# Mutating an antibody against an Enterococcus YgiT-type zinc finger protein

Target, the YgiT-type zinc finger protein: MYCANCKKEMKDSTTKMEAPGKESTVEVVNIPSSICPNCEAQVVDSITAALVYKSAKKCKEATLDFDKLSGIGIMAGKLSK

Starting antibody, with heavy (HC) and light (LC) chains each numbered sequentially: VH: QVQLVQSGAEVKKPGSSVKVSCKASGGDDDVYLFSWVRQAPGQGLEWMGWIFPGKVFINYAQKFQGRVIITADESSNTAYMELNSLKSEDTAVYYCAKDEIDVEEDDDEIDVEYREIWGQGTMVTVSS VL: DIVLTQTPLSLPVSLGDQASISCRSSQSVRKSYFSGYIHWYLQKPGQSPKLLIYKGSSKASGVPDRFSGSGSGTDFTLKISRVEAEDLGVYFCSQDFVGGLTTFGAGTKLELK

Co-folded model of the target and the binder:
Amino acid sequence: MYCANCKKEMKDSTTKMEAPGKESTVEVVNIPSSICPNCEAQVVDSITAALVYKSAKKCKEATLDFDKLSGIGIMAGKLSK
Amino acid sequence: QVQLVQSGAEVKKPGSSVKVSCKASGGDDDVYLFSWVRQAPGQGLEWMGWIFPGKVFINYAQKFQGRVIITADESSNTAYMELNSLKSEDTAVYYCAKDEIDVEEDDDEIDVEYREIWGQGTMVTVSS
Amino acid sequence: DIVLTQTPLSLPVSLGDQASISCRSSQSVRKSYFSGYIHWYLQKPGQSPKLLIYKGSSKASGVPDRFSGSGSGTDFTLKISRVEAEDLGVYFCSQDFVGGLTTFGAGTKLELK
Repeated sequence: MYCANCKKEMKDSTTKMEAPGKESTVEVVNIPSSICPNCEAQVVDSITAALVYKSAKKCKEATLDFDKLSGIGIMAGKLSK
Repeated sequence: QVQLVQSGAEVKKPGSSVKVSCKASGGDDDVYLFSWVRQAPGQGLEWMGWIFPGKVFINYAQKFQGRVIITADESSNTAYMELNSLKSEDTAVYYCAKDEIDVEEDDDEIDVEYREIWGQGTMVTVSS
Repeated sequence: DIVLTQTPLSLPVSLGDQASISCRSSQSVRKSYFSGYIHWYLQKPGQSPKLLIYKGSSKASGVPDRFSGSGSGTDFTLKISRVEAEDLGVYFCSQDFVGGLTTFGAGTKLELK
């Protein structure tokens, strides 16, 4: 995938963001993304974004680690095959 | 029934801008996104971008980067698409679509279901 | 850029025929977590597109059983077991890519002979 502004090939990365939590704002970290190595623009796919919002809504903690969602390891294994 | 209603047809001069609205009614307030797709007369579908309301996640197609601005108002359940520096080749029907994304996390897997509704389309004509 | 090539561009049929529409991606798309899926749409004359098949083979709500989707890698197929008059129109495939970007095929017009 190529950056729309820079035409550079984008790299796999992670990002973080704030999302509405159960009682307060939650910082979600380690969100899979693609990043432009030149302008640092980041892109996140729609299903990952949906998981961020759904998971944050249930979260009472100040921080949620996307990598620790129970289904992620299994889904990654199925997709790599 | 869930419906998407778009703003009315517009006639624009080259170099101007257009802002199309897309209001959703009758749907659930779960996780969803709005997409914008255009179709020039007699042509195929061309994806422009999508937004999750709350303005955190927005993606644009490369072709429209720098000219398109997609926004959403969560309180009114309305998405907007603004296209700047209009040219005659921007003459098209502009569609919005709403995807309700049902993501279920189980012990063993993540299930994804889509429910998708399209607006009626908005004709934008750019002529000198 | 990734291109989806649909064949045929025009498919003349008689009612009751089986129809088969192909969608080929210009690149073998490695799936990441949630990307790389093929979706199928029908646009009837004068109407908005309507989702028929998502994630390769899952039918959207209200889609008759005569529609089925299959395929893997770069080659995907939509089949209609017995064409009805309401099935006429233009069929588009689309593919999600890494980063949530979407592209459409050029379309296949299903029309009466």

All structures and binding effects described here are computed predictions rather than measurements.

## HC K55L + HC E105L

HC Lys55, in CDR-H2, has no steady target contact. HC Glu105, in CDR-H3, lies against target Leu69 and Gly71 and hydrogen-bonds to Ser70 and the Gly71 backbone.

Computed binding goes up from the starting antibody, and this design becomes the reference. HC Leu55 packs against target Ala19, Ala49 and Tyr53, and HC Leu105 against target Leu51, Leu69 and Ser70. HC Glu104 also gains a salt bridge to target Lys54. Both largely nonpolar patches probably suit leucine better than a charge, though neither mutation is tested alone.

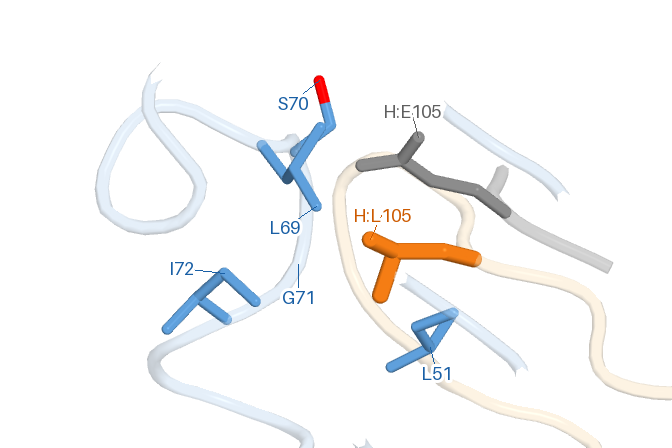
HC E105L beside target Leu51, Leu69 and Ser70, with the old side chain gray, the new one orange and target residues blue. Each close-up shows one of several predicted models, with close polar atoms joined by dashes; the text counts only contacts that most of the models share.

## HC L105N + LC V29L + LC Y33F + LC F34E

HC Leu105 holds the contacts just described. In CDR-L1, LC Val29 has no steady partner, LC Tyr33 touches target Pro32, Ile72, Met75, Ala76 and Leu79, and LC Phe34 grazes target Asp45.

The design is about level by the score, so the reference stays. HC Asn105 keeps target Leu51 and hydrogen-bonds to the Ser70 backbone, perhaps offsetting lost packing. LC Phe33 rests on target Lys78, while LC Leu29 and LC Glu34 make no lasting contact.

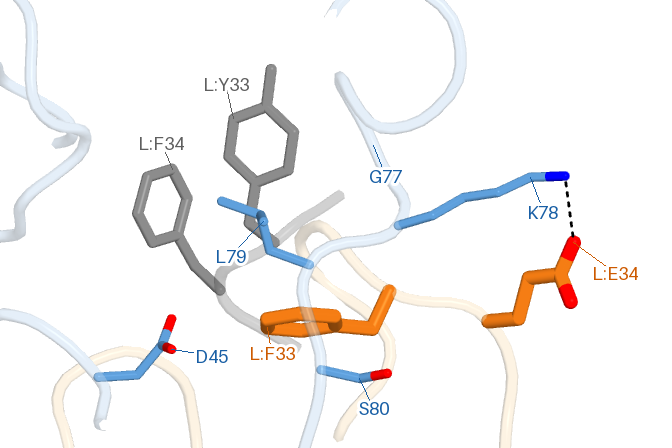
LC Y33F + LC F34E near target Asp45, Lys78 and Leu79, with the old binder overlaid on the new pose.

## LC G99P + LC G100N

In CDR-L3, LC Gly99 makes a backbone-to-backbone hydrogen bond with target Val44, and LC Gly100 has no steady contact.

Computed binding hardly moves, and neither mutation is kept. LC Pro99 packs against target Val43, Val44 and Asp45, and LC Asn100 against target Val43. Proline has no backbone NH to donate, so packing may simply replace hydrogen bonding.

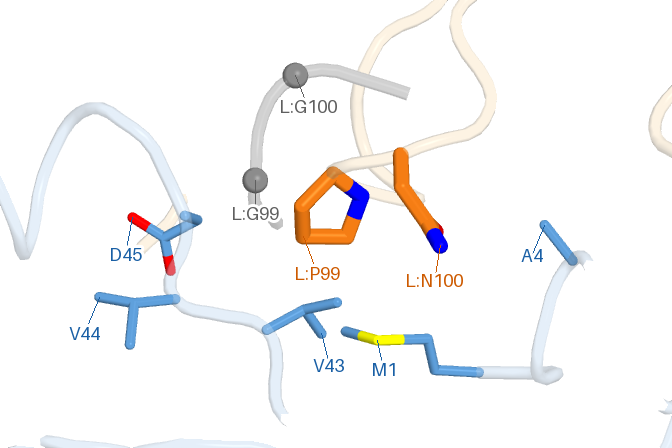
LC G99P + LC G100N beside target Val43, Val44 and Asp45.

## HC V31P + HC E109G

HC Val31, in CDR-H1, sits against target Ala50 and Tyr53. HC Glu109, in CDR-H3, only brushes target Lys78.

This pair is superior by the score and joins the reference. HC Pro31 keeps both partners, and HC Gly109 grazes target Met75. Elsewhere, HC Phe57 reaches target Val43 and HC Ile110 reaches target Leu51. Proline restricts a backbone and glycine frees it, so the gain may come from how the loops settle.

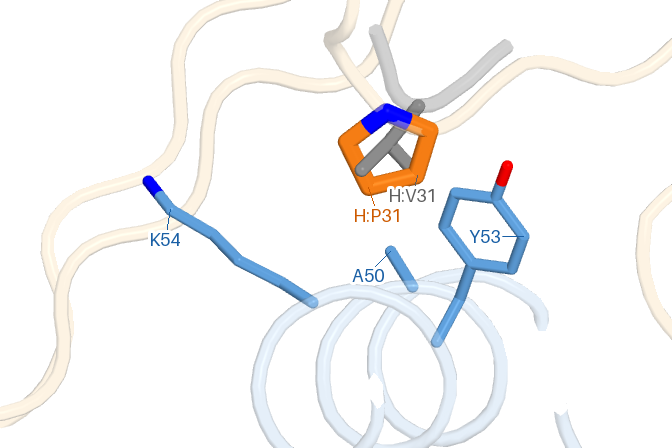
HC V31P beside target Ala50, Tyr53 and Lys54.

## HC D107E + LC F34G

HC Asp107 hydrogen-bonds to target Ser70. In the current reference, LC Phe34 lies against target Ile47, Thr48, Leu51 and Met75.

Computed binding is essentially unchanged, and the reference stands. HC Glu107 loses the bond, and LC Gly34 merely skims target Leu79. New hydrogen bonds, from HC Tyr114 to target Ser46 and from LC Tyr33 to target Thr48, may make up for the missing ring.

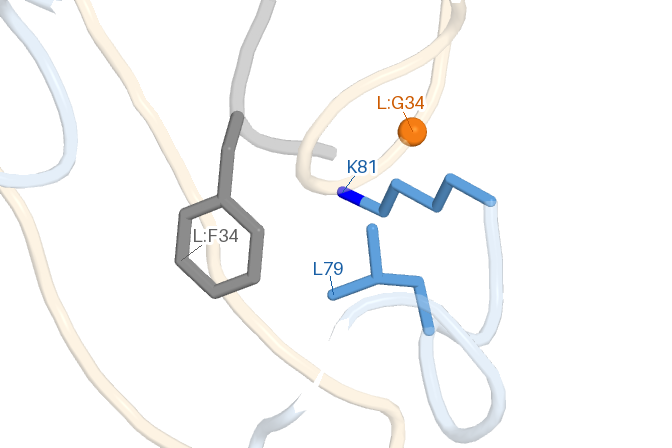
LC F34G near target Leu79 and Lys81, with the old binder overlaid on the new pose.

## HC L55E + LC Y37R

HC Leu55 nestles among target Ala19, Ala49, Val52 and Tyr53, while LC Tyr37 touches target Ile47.

Computed binding goes down, and the pair is dropped. HC Glu55 has no steady contact, and LC Arg37 scarcely reaches target Ile47. HC Ile110 and LC Phe34 also lose target Leu51. Burying a charge is costly, which probably works against both new residues on these hydrophobic surfaces.

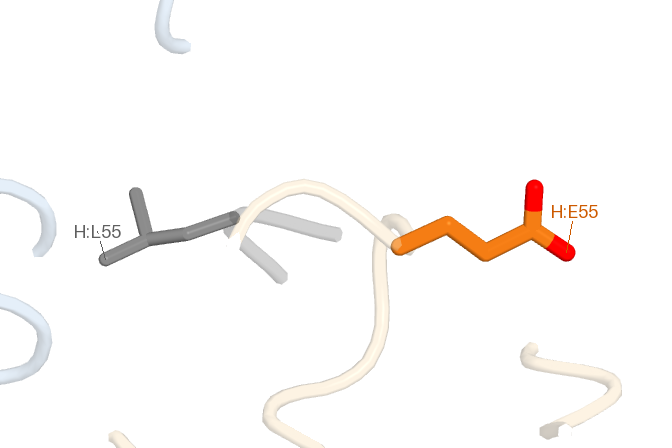
HC L55E, with the old binder overlaid on the new pose and no target residue close enough to draw.

## HC D106S + LC G100N

HC Asp106 grazes target Ser70 and Gly71, and LC Gly100 has no regular partner.

The score does not separate this design from the reference, which stays. HC Ser106 grazes the same residues, and LC Asn100 lightly touches target Ala4 and Val43. Both positions seem too peripheral for these swaps to matter.

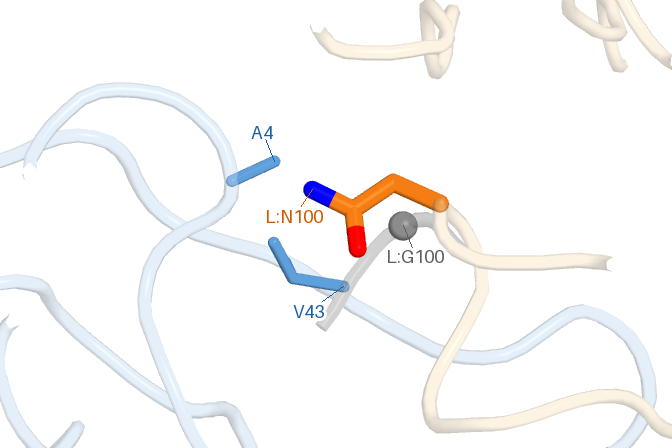
LC G100N near target Ala4 and Val43.

## HC D29A + HC P31R + LC Y33F

HC Asp29 brushes target Tyr53 and Lys57, HC Pro31 packs against target Ala50 and Tyr53, and LC Tyr33 touches target Met75.

The design is inferior by the score and is set aside. HC Ala29 has no steady contact, and HC Arg31 only skims target Tyr53. LC Phe33 spreads over target Ile72, Met75, Ala76 and Leu79. That wider contact may be outweighed by losing a compact residue at HC 31, or an acid near target Lys57.

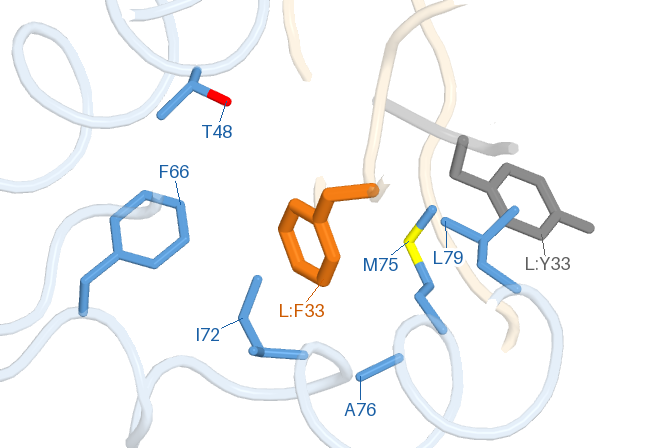
LC Y33F among target Ile72, Met75, Ala76 and Leu79, with the old binder overlaid on the new pose.

## HC D106Y + LC S32F

HC Asp106 sits at the edge of target Ser70 and Gly71, and LC Ser32 at the edge of target Leu79.

Computed binding holds roughly steady, leaving the reference in place. HC Tyr106 touches no more than aspartate did, and LC Phe32 leans on target Asp12. Neither ring appears to find a hydrophobic site that would reward its size.

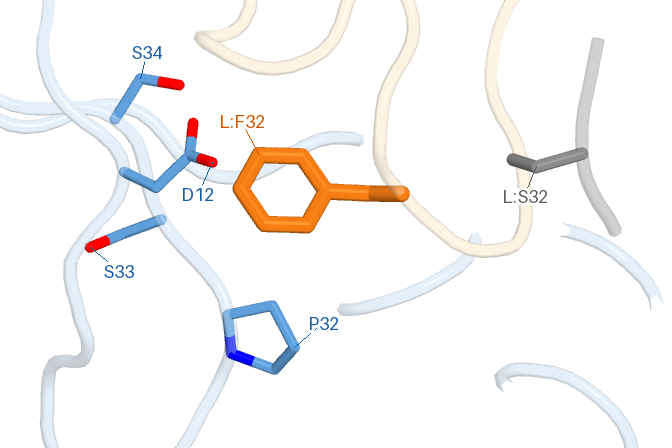
LC S32F near target Asp12, Pro32 and Ser33, with the old binder overlaid on the new pose.

## HC L55Q + HC D102P + LC Y33R + LC S35N

HC Leu55 covers the patch around target Ala49 and Tyr53, and HC Asp102 forms a salt bridge with target Lys54. LC Tyr33 touches target Met75, and LC Ser35 grazes target Asp45.

Computed binding goes down sharply, and the design is discarded. Its placement on the target is too uncertain for contacts to be read. Removing hydrophobic packing and a salt bridge while forcing proline into CDR-H3 is a plausible cause, but no single mutation can be blamed.

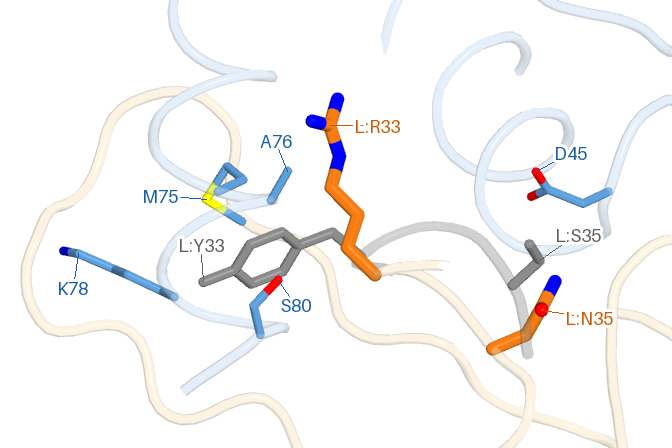
LC Y33R + LC S35N, drawn with target Asp45, Met75 and Lys78.

## HC D99T + HC I110L + LC F97G

HC Asp99 has no steady contact, HC Ile110 packs against target Leu51 and Met75, and LC Phe97 brushes target Met1.

Computed binding goes up, making this the new reference. HC Leu110 keeps only target Met75, and neither HC Thr99 nor LC Gly97 holds a contact. The contacts do not explain the gain, which might instead reflect loop shape.

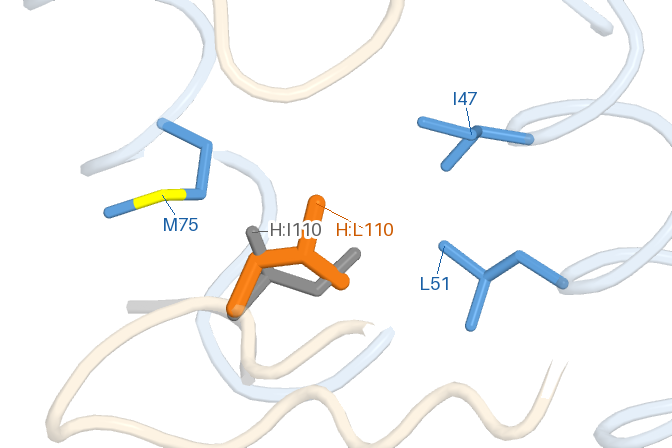
HC I110L near target Ile47, Leu51 and Met75.

## HC D107E + HC Y114F

HC Asp107 hydrogen-bonds to target Ser70 and the Gly71 backbone, while HC Tyr114 rests on target Ile47.

By the score the two designs are comparable, so the reference is retained. HC Glu107 only skims target Ser70, Gly71 and Ile74, and HC Phe114 still rests on target Ile47. As in the earlier design with HC D107E, the lost hydrogen bonding seems to cost little.

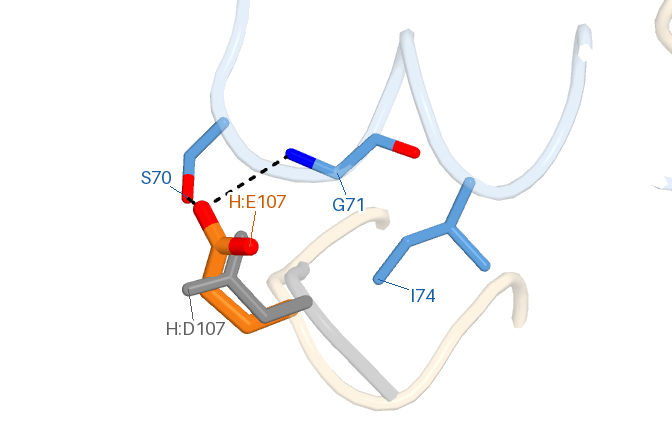
HC D107E near target Ser70, Gly71 and Ile74.

## HC D29F + HC F57W + HC Y114F + LC Y33T

HC Asp29 grazes target Tyr53 and Lys57. HC Phe57 packs against target Met17 and Val44, HC Tyr114 against target Ile47, and LC Tyr33 against target Met75 and Lys78.

There is no clear change in computed binding, and nothing carries forward. HC Trp57 and HC Phe114 keep the same partners, HC Phe29 has none, and LC Thr33 brushes target Met75 and Leu79. HC Asp102 loses its salt bridge to target Lys54 as HC Asp30 gains one to target Lys57, possibly an even trade.

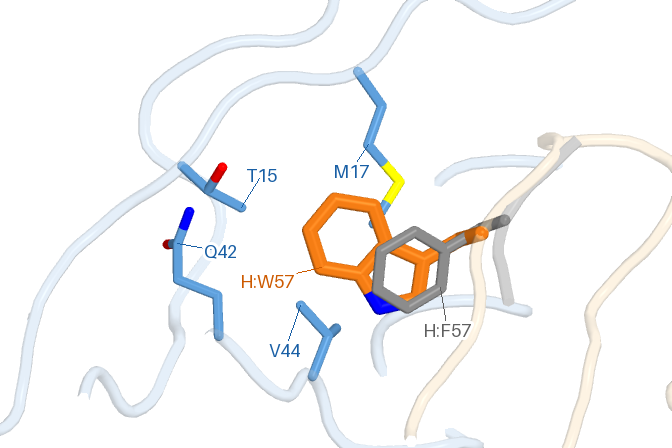
HC F57W beside target Met17 and Val44.

## HC W50N + HC V103Q + LC S32M

HC Trp50 lies against target Ser46. HC Val103 packs against target Ala50, Leu51 and Lys54, and its backbone hydrogen-bonds to that lysine. LC Ser32 grazes target Leu79.

This combination is inferior by the score and is not adopted. HC Asn50 loses contact, while LC Met32 meets target Ser33 and Ser34. HC Gln103 keeps most of valine's contacts and adds a hydrogen bond to the target Ala50 backbone, but HC Glu104 loses its salt bridge to target Lys54. That loss and the missing tryptophan ring are plausible costs.

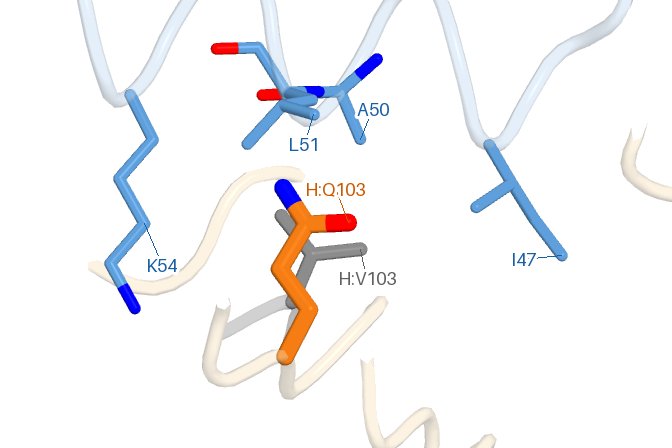
HC V103Q beside target Ala50, Leu51 and Lys54.

## HC L33T + HC G54S + HC F57I + LC G99P

HC Leu33 grazes target Ser46, and HC Gly54 grazes target Pro20 and Tyr53. HC Phe57 packs against target Met17 and Val44, while LC Gly99 skims target Val43, Val44 and Asp45.

The design is superior by the score and becomes the reference. HC Ser54 now packs against target Tyr53, HC Ile57 keeps target Met17, and HC Leu110 gains target Leu51. HC Thr33 and LC Pro99 make only light contact. A closer fit along the target helix may be responsible, though the mutations cannot be credited separately.

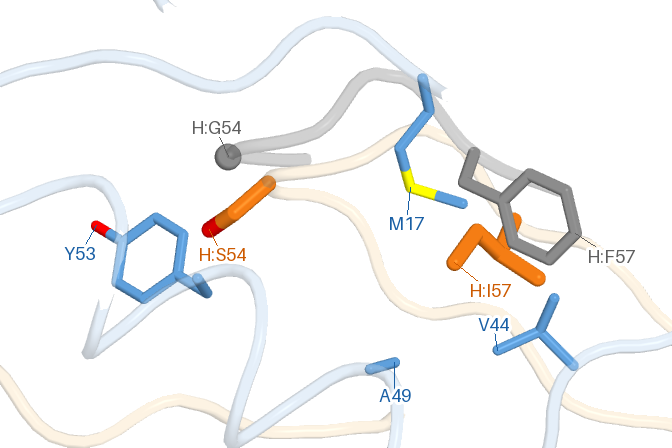
HC F57I + HC G54S near target Met17, Val44 and Tyr53.

## The resulting antibody

The best design overall is this last reference: VH: QVQLVQSGAEVKKPGSSVKVSCKASGGDDDPYTFSWVRQAPGQGLEWMGWIFPSLVIINYAQKFQGRVIITADESSNTAYMELNSLKSEDTAVYYCAKTEIDVELDDDGLDVEYREIWGQGTMVTVSS VL: DIVLTQTPLSLPVSLGDQASISCRSSQSVRKSYFSGYIHWYLQKPGQSPKLLIYKGSSKASGVPDRFSGSGSGTDFTLKISRVEAEDLGVYFCSQDGVPGLTTFGAGTKLELK

It carries HC V31P + L33T + G54S + K55L + F57I + D99T + E105L + E109G + I110L and LC F97G + G99P. It is far superior to the starting antibody by the score, although its predicted interface is only moderately certain.

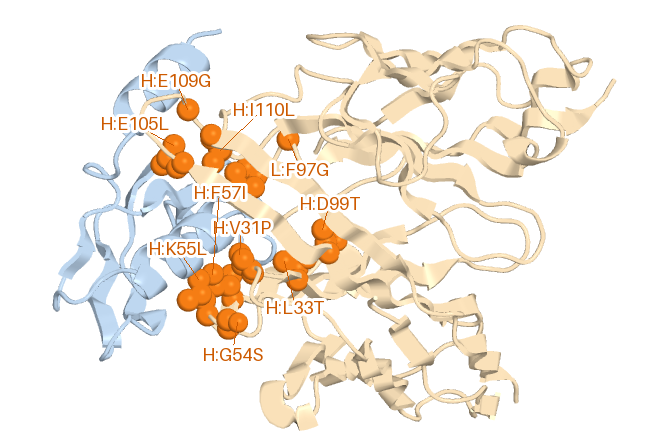
The final complex, with the target pale blue, the binder pale orange and side chains that differ from the start as orange spheres.

## What the predictions favor against this target

The predictions favor nonpolar coverage of the target helix running from Ser46 to Lys54. On one side, HC 55 suits leucine, which reaches target Met17, Ala19, Ala49, Val52 and Tyr53. It is supported by compact HC Pro31, small HC Ser54, aliphatic HC Ile57 and the rings of HC Trp50 and HC Phe52. On the other side, HC Val103, HC Leu105 and HC Leu110 converge on target Leu51, and both leucines also reach target Met75.

Target Lys54 is the main charged partner, met by acids at HC 102 and HC 104 and by the HC 103 backbone. HC 106, HC 107 and LC 100 appear tolerant, and designs lacking the ring at LC 33 or LC 34 can hold their predicted binding.

The predictions argue against charged or polar residues at HC 55, arginine at HC 31 or LC 37, proline at HC 102, and polar replacements at HC 50 and HC 103. Each was tested only alongside other mutations, so these warnings remain inferences.